# Antibody Fv variants against a Bacillota anti-sigma factor antagonist

Target, the anti-sigma factor antagonist: MEFKLESKNTDEFLVLYPMGELDVYNTKKFKEKSIKLYEKDKKDILFDCKELEYLDSTGLGSLIYILKEVEKNDNKIVIENLNPQIMKLFKITKLEDMFEIRG

Starting Fv: VH: EVQLVQSGAEVKKPGASVKVSCKASGYTLTKYNIHWVRQAPGQGLEWIGGIKTYNGETVYRRKFQGRVTMTADTSTSTVYMELSSLRSEDTAVYYCARYMGLGRLAVWGQGTLVTVSS VL: DVQVTQSPSSLSASVGDRVTITCRSSQSLTVLGGLTRLSWYLHKPGKAPQLLIYEASNRASGVPDRFSGSGSGTDFTLTISSLQPEDFATYYCMQSLGSRYTFGQGTKVEIK

In silico complex, binder last:
């Protein structure tokens, strides 16, 4: 599946839907679009990863980059619906408590 | 205004249990995790554990495993910490704090003195 | 669990002095993306603890810029560039690597 990023605003969150594979080939675009959307209202971010099929260390680094940007405004990142392989990557890298991960 | 308001001081005998409440206001409880920290007289700060308010999942410091229980009641916006089998060395001020991620315990309750004496 | 050890245990200083407190971790606190899982807290008797520094070097909101943090890996420093009367307190580092957190034993800063 080609990587795509969809978005939705709610009262509480900027909801971002990464879809497909997030890796070295699309992390720059992903970061730039995510930050551009965030800067409009500076809300907490919810990543709904139901359609996220793959994430490597480069993709994870892009999430950390976004986290550093949103913490400047005391915002947080929530991540939902990670598949087991991606959740394992968060555990191995000791990042599972850096983001609020929900089922 | 975001606040955490804790229950009042408690005096307990050894072997008893104590349950301290921490009521959140000014935000939705399930948005942030709550951690508990204590300080016994003449001692430093000691992390006890935390609760994910969204789903009730807990992590405790190993020395408290088996004696501490943390719960969240979203309907009353309140978190609880219960410590059982109390000993005199459990005498301390107990704080709840809102976890803001990245190692930030940034909003604190006022503290609850628990005194354990025979 | 990861252990953190502070030095010194206490110190006396005058208003205007530069104060340096160190924290050493039993294992590296640096993780992917340059995140550094160390924070600093101030605690005064009768008050709740106060966050000063997070991620080794970032000042928390409302913290005066005389407070700065530095370090990476296992060695970290809190610096107060010009000590003020309100800065006498006990200072704690806290590691947040993984799911179980640990405070250092504390450093008491006393004004001469």
């Amino acid at each position: 599946m080609e990587f795509k990023l969809e978005s939705k605003n709610t009262d509480e969150f900027l909801v971002l839907y990464p879809m497909g594979e997030l890796d070295v080939y699309n992390t720059k675009k992903f970061k730039e679009k995510s930050i551009k959307l965030y800067e409009k209202d500076k809300k907490d971010i919810l990543f709904d990863c139901k359609e996220l099929e793959y994430l490597d260390s480069t993709g994870l680094g892009s999430l950390i980059y976004i986290l550093k940007e949103v913490e400047k405004n005391d915002n947080k990142i929530v991540i939902e619906n990670l598949n087991p392989q991606i959740m394992k990557l968060f555990k191995i890298t000791k990042l599972e408590d850096m983001f609020e991960i929900r089922g | 205004e975001v606040q955490l308001v804790q229950s009042g001081a408690e005096v307990k005998k050894p072997g008893a249990s104590v349950k301290v409440s921490c009521k959140a206001s000014g935000y939705t409880l399930t948005k942030y995790n709550i951690h508990w920290v204590r300080q016994a007289p003449g001692q430093g700060l000691e992390w006890i554990g935390g609760i994910k308010t969204y789903n009730g999942e807990t992590v405790y410091r190993r020395k408290f495993q088996g004696r501490v229980t943390m719960t969240a009641d979203t309907s009353t916006s309140t978190v609880y910490m219960e410590l059982s089998s109390l000993r005199s060395e459990d005498t301390a001020v107990y704080y709840c704090a809102r976890y803001m991620g990245l190692g930030r315990l940034a909003v604190w309750g006022q503290g609850t003195l628990v005194t354990v004496s025979s | 669990d990861v252990q953190v050890t502070q030095s010194p245990s206490s110190l006396s200083a005058s208003v205007g002095d530069r104060v340096t407190i160190t924290c050493r971790s039993s294992q590296s606190l640096t993780v992917l993306g340059g995140l550094t899982r160390l924070s600093w807290y101030l605690h005064k008797p009768g008050k709740a603890p106060q966050l000063l520094i997070y991620e080794a070097s970032n000042r928390a909101s409302g913290v005066p810029d005389r407070f700065s943090g530095s370090g990476s890996g296992t060695d970290f420093t809190l610096t107060i560039s010009s000590l003020q009367p309100e800065d006498f307190a006990t200072y704690y580092c806290m590691q947040s690597l993984g799911s179980r957190y640990t405070f250092g034993q504390g450093t008491k800063v006393e004004i001469k």

In the starting model, the light chain covered a largely hydrophobic helical surface that included target L60, I64, L95 and M98. The heavy chain reached target L67 and a charged region formed by target D44, E71, D74, K76 and R102.

Every structure and binding outcome described here was computed rather than measured. Binder residues are labelled heavy or light, and numbering runs sequentially along each chain instead of following an antibody scheme.

## CDR-H3 and the light-chain loops

The first design carried heavy Y99K, and predicted binding improved greatly. The tyrosine in CDR-H3 had only grazed target D97, whereas the lysine formed a salt bridge with it and hydrogen-bonded to its backbone. Nearby, heavy G101 gained a backbone hydrogen bond to target E71. Removing the ring and resettling the loop may therefore have mattered as much as adding the charge. This design became the running best.

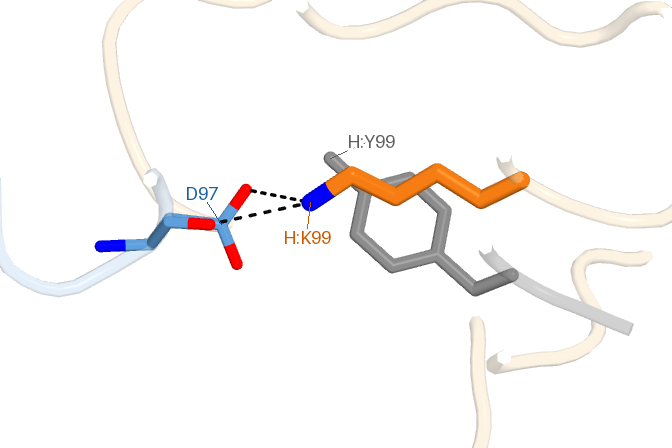
Heavy Y99K beside target D97, with the old side chain in gray, the new one in orange and the target in blue. These views use one predicted model apiece and draw its polar contacts as dashes; a bond that most other predictions lack is treated as absent in the text.

Introducing light V31W and L97W sharply lowered predicted affinity. Light W31 lay against target T93 and L95, which the valine had scarcely reached, but light W97 lost the leucine's contact with target K94. Light L32 also came away from target L60, I64 and L95, suggesting that the added bulk unseated a useful hydrophobic contact. Neither swap was kept.

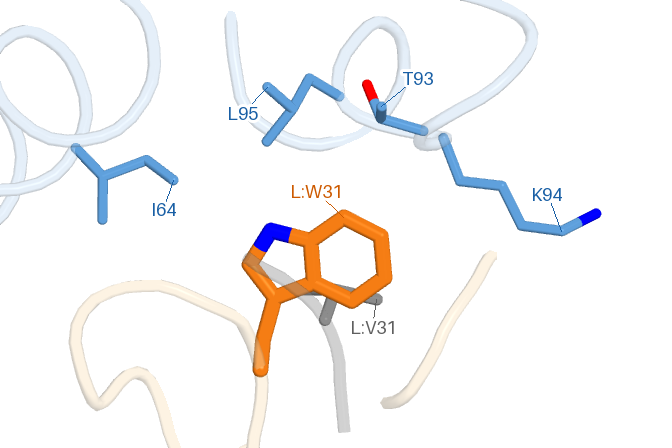
Light V31W with target I64, T93, K94 and L95.

## The heavy-chain loops around target E71 and D74

Next to the running best, the design with heavy Y32H and G101A was predicted to bind better. The tyrosine had hydrogen-bonded to the backbone of target D74, while the histidine both bonded to that residue and rested against it. The alanine kept the backbone bond to target E71 and added contact with target L67 and M98, nonpolar partners suited to a methyl group. Heavy R98 replaced heavy R104 as the salt-bridge partner of target D74. Both swaps were carried forward, their separate contributions unresolved.

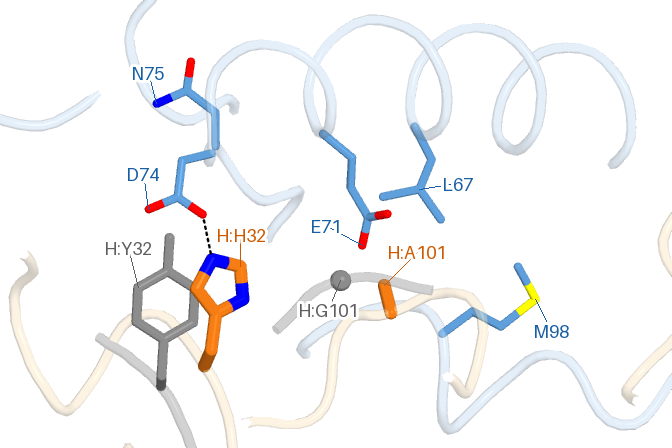
Heavy G101A and Y32H with target L67, E71, D74, N75 and M98.

For heavy R98M with A101H, the likely result was worse binding. The neutral methionine gave up the salt bridge to target D74. The histidine contacted target E71, D74, N75 and K76, but left target L67 and M98. Its new polar contacts apparently did not repay these losses, and the pair was dropped.

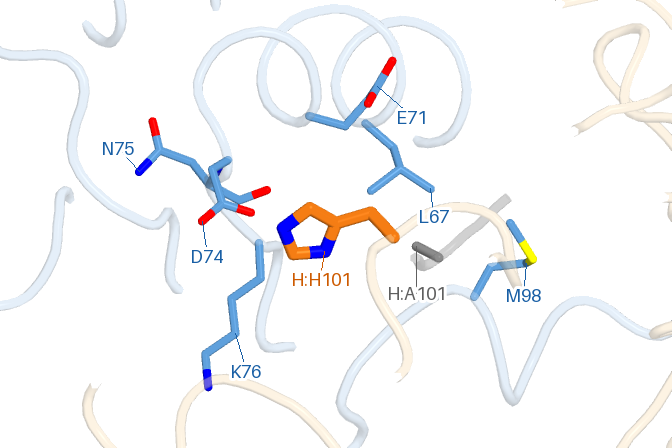
Heavy A101H with target L67, E71, D74, N75, K76 and M98.

The binder bearing heavy Y54R and A101K was expected to hold the target far less well than the running best. The tyrosine had lain against target E100 and R102, and the alanine against target L67 and M98. The variant could not be placed reliably, so its contacts offered no explanation. Repulsion from target R102 and crowding at heavy position 101 were only possibilities.

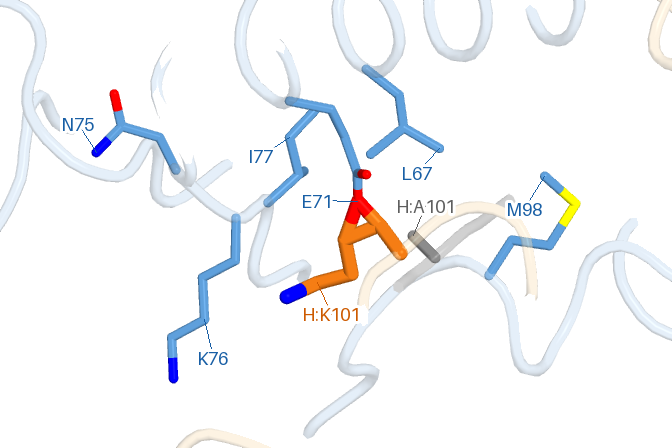
Heavy A101K with target L67, E71, N75, K76, I77 and M98.

With heavy K31R and light L97S, modelled binding worsened markedly. The arginine preserved the salt bridge to target D44, but exchanged the lysine's hydrogen bond to the target D74 backbone for one from its own backbone to target K76. Target D74 also lost bonds from heavy H32 and R98. The small serine hardly reached target K94, where the leucine had rested. Either disturbance could have been responsible.

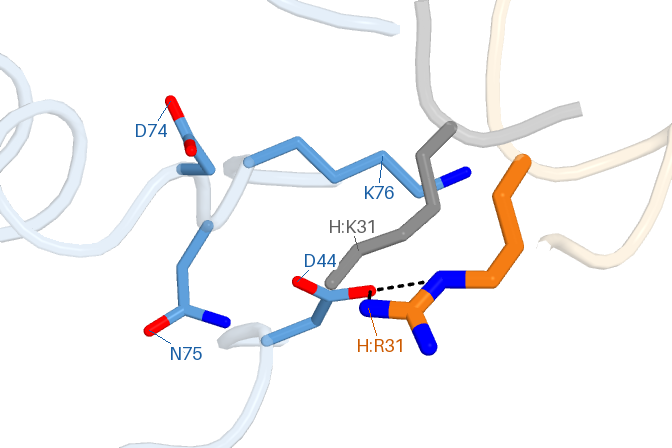
Heavy K31R with target D44, D74, N75 and K76.

Introducing heavy T30G and R98G greatly reduced computed affinity. The threonine's backbone hydrogen bond to target K76 disappeared, as did the arginine's salt bridge to target D74. Heavy K31 and R104 took over those partners, evidently without compensating. The glycines may also have made the loops more flexible and costlier to order.

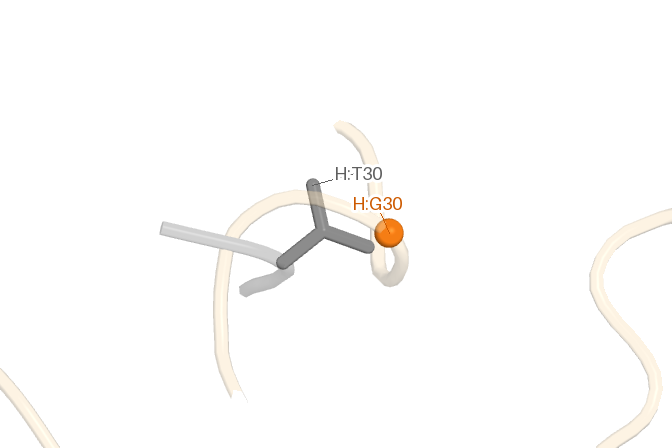
Heavy T30G, with no target residue near enough to be drawn.

## CDR-L1 with CDR-H1 and CDR-H2

Compared with the running best, the heavy K52N and light L35Y design was predicted to bind far worse. The lysine had only brushed target D97, while the leucine had sat against target I64 and M98. A tyrosine might have been too large there, but no dependable model of the complex emerged, and the cause stayed open.

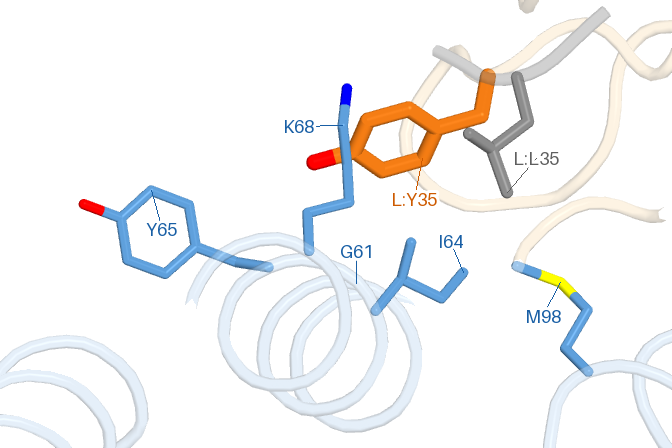
Light L35Y with target G61, I64, Y65, K68 and M98.

The prediction for heavy K31H with light R37E was much weaker binding. The histidine contacted target E12 and K76 but gave up the salt bridge to target D44. The glutamate lay against target M98, which the arginine had only skimmed in the running best. The whole binder shifted, and heavy Y54 left target E100. Removing positive charge at both positions may have favored this rearrangement.

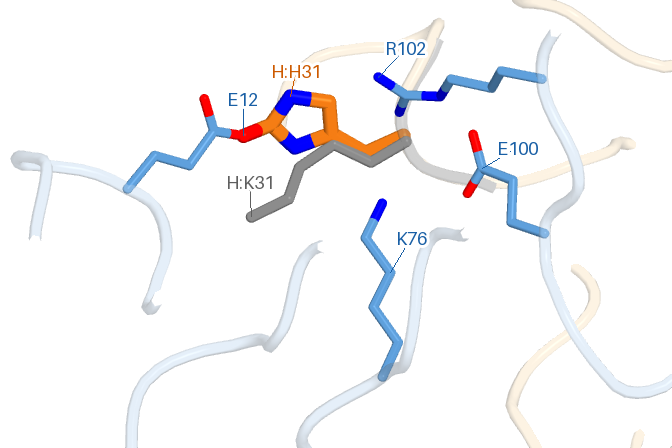
Heavy K31H with target E12, K76, E100 and R102, the old binder laid onto the new pose.

## Along CDR-H3

The next design combined heavy K99N and L105F, and predicted binding improved. By this stage the lysine retained only a hydrogen bond to the backbone of target D97, and the asparagine made no lasting contact. Neither leucine nor phenylalanine at heavy position 105 engaged the target steadily. The contacts did not explain the gain, although better internal support of the loop was conceivable. Both swaps entered the running best.

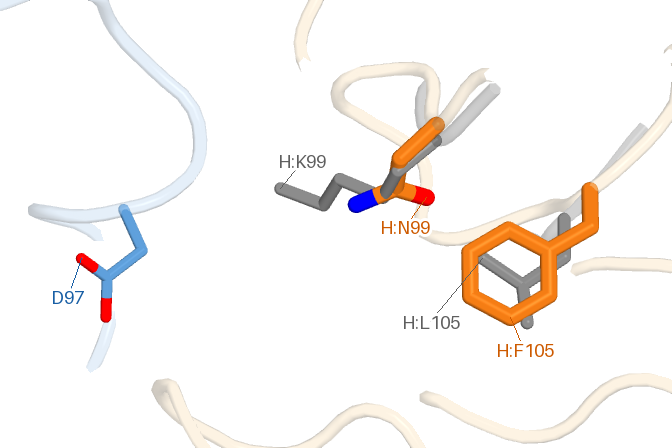
Heavy K99N and L105F with target D97.

Introducing heavy A101K and R104I lowered expected affinity steeply. The isoleucine lost the arginine's salt bridge to target E71. The lysine supplied one in its place, but forfeited the alanine's contacts with target L67 and M98, and backbone bonds from heavy positions 101 and 102 to target E71 vanished. Every larger replacement for this alanine had accompanied a decline, suggesting a preference for a small residue, though none was tested alone.

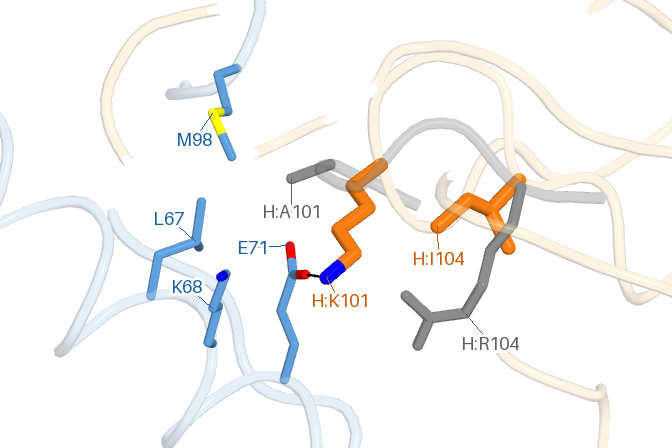
Heavy A101K and R104I with target L67, K68, E71 and M98.

Against the running best, the heavy H32Y and M100L design bound worse in the prediction. The restored tyrosine kept the hydrogen bond to the target D74 backbone but lacked the histidine's packing. The leucine touched target E71, D74, N75 and K76, where methionine had met only E71. Heavy R98 ceded its salt bridge with target D74 to heavy R104. The arrangement around that aspartate perhaps mattered more than broader contact.

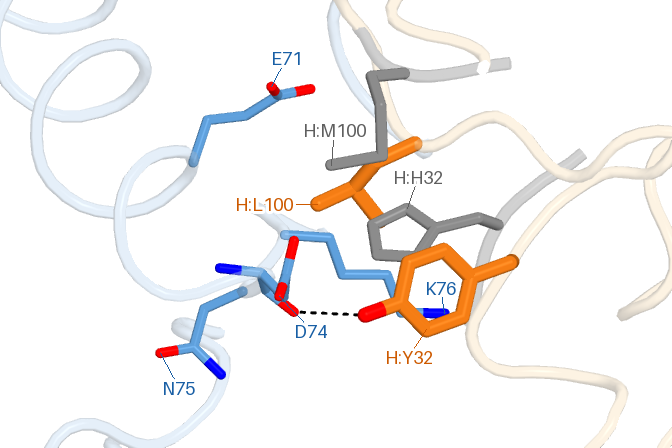
Heavy M100L and H32Y with target E71, D74, N75 and K76.

## The target's hydrophobic surface and strand

The binder bearing heavy T30Y and light R37Y was modelled as holding the target much more weakly than the running best. Heavy Y30 lost the backbone bond to target K76. Light Y37 kept the arginine's contact with target M98, and added packing on target K94 and a hydrogen bond to the target T93 backbone. However, heavy L102 left target E71 and light L32 left target L95, so the local gains seemed to come at the expense of established contacts.

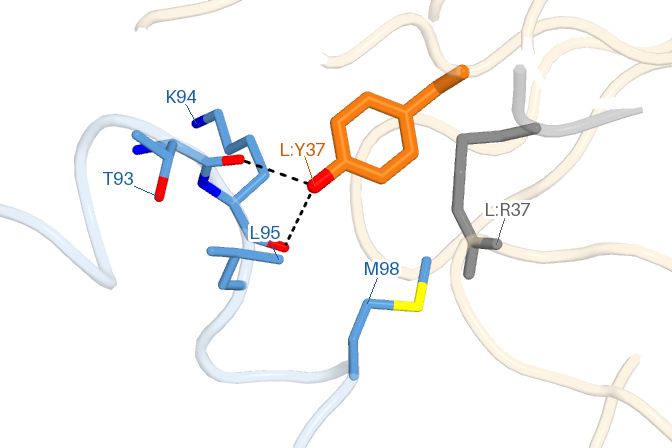
Light R37Y with target T93, K94, L95 and M98.

Heavy Y54L was examined alone, and predicted binding worsened greatly. The tyrosine had spanned target E100 and R102, whereas the leucine reached only E100. Light L32 also lost contact with target L95. An aromatic ring can lie flat against an arginine, and a branched aliphatic side chain was probably a poor substitute.

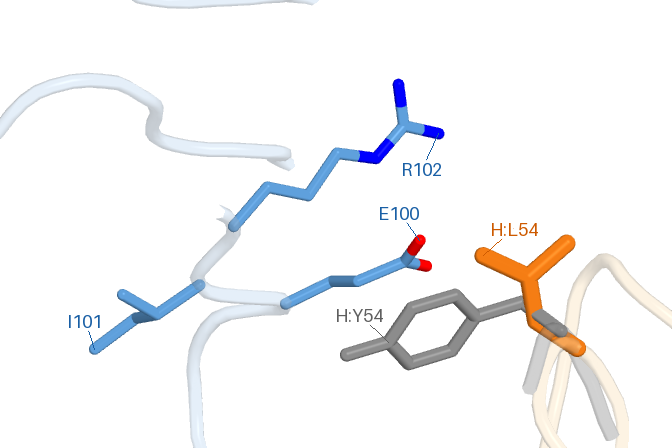
Heavy Y54L with target E100, I101 and R102.

Introducing light L35V and S99N lowered computed affinity. The valine still met target I64 and M98, and the asparagine, like the serine, only grazed target D97. These contacts explained little, although heavy A101 came away from target M98, hinting at looser packing there. Neither swap was retained.

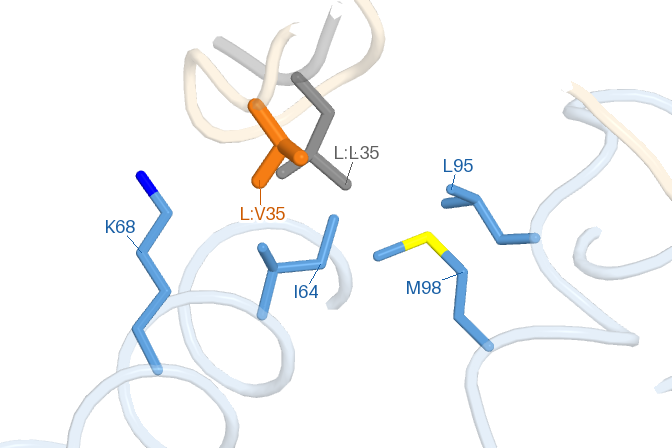
Light L35V with target I64, K68, L95 and M98.

## The whole interface

The best design overall carried heavy Y32H, Y99N, G101A and L105F, with the light chain unchanged. It was predicted to bind far better than the starting Fv, and its interface was modelled with confidence.

Final Fv: VH: EVQLVQSGAEVKKPGASVKVSCKASGYTLTKHNIHWVRQAPGQGLEWIGGIKTYNGETVYRRKFQGRVTMTADTSTSTVYMELSSLRSEDTAVYYCARNMALGRFAVWGQGTLVTVSS VL: DVQVTQSPSSLSASVGDRVTITCRSSQSLTVLGGLTRLSWYLHKPGKAPQLLIYEASNRASGVPDRFSGSGSGTDFTLTISSLQPEDFATYYCMQSLGSRYTFGQGTKVEIK

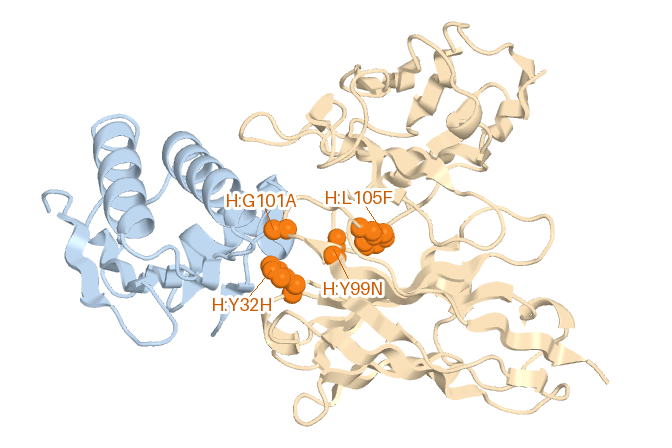
The final complex, with the target in pale blue, the binder in pale orange and side chains that differ from the start as orange spheres.

The predictions favored positive side chains facing the target's acids: heavy K31 at target D44, heavy R98 at target D74 and heavy R104 at target E71. Heavy H32 and backbone bonds from heavy T30, A101 and L102 completed this polar network. They also favored a small nonpolar residue at heavy 101 against target L67 and M98, and tyrosine over leucine at heavy 54 across target E100 and R102. Leucines at light 32 and 35 covered the hydrophobic surface, flanked by light R37 on target M98 and light L97 on target K94. Heavy 99 needed no direct contact.

The models disfavored designs that enlarged heavy A101, removed the charges facing the target's acids, or put bulky aromatics into the light-chain loops. Most of that evidence came from paired swaps, in which new contacts seldom made up for disturbing existing ones.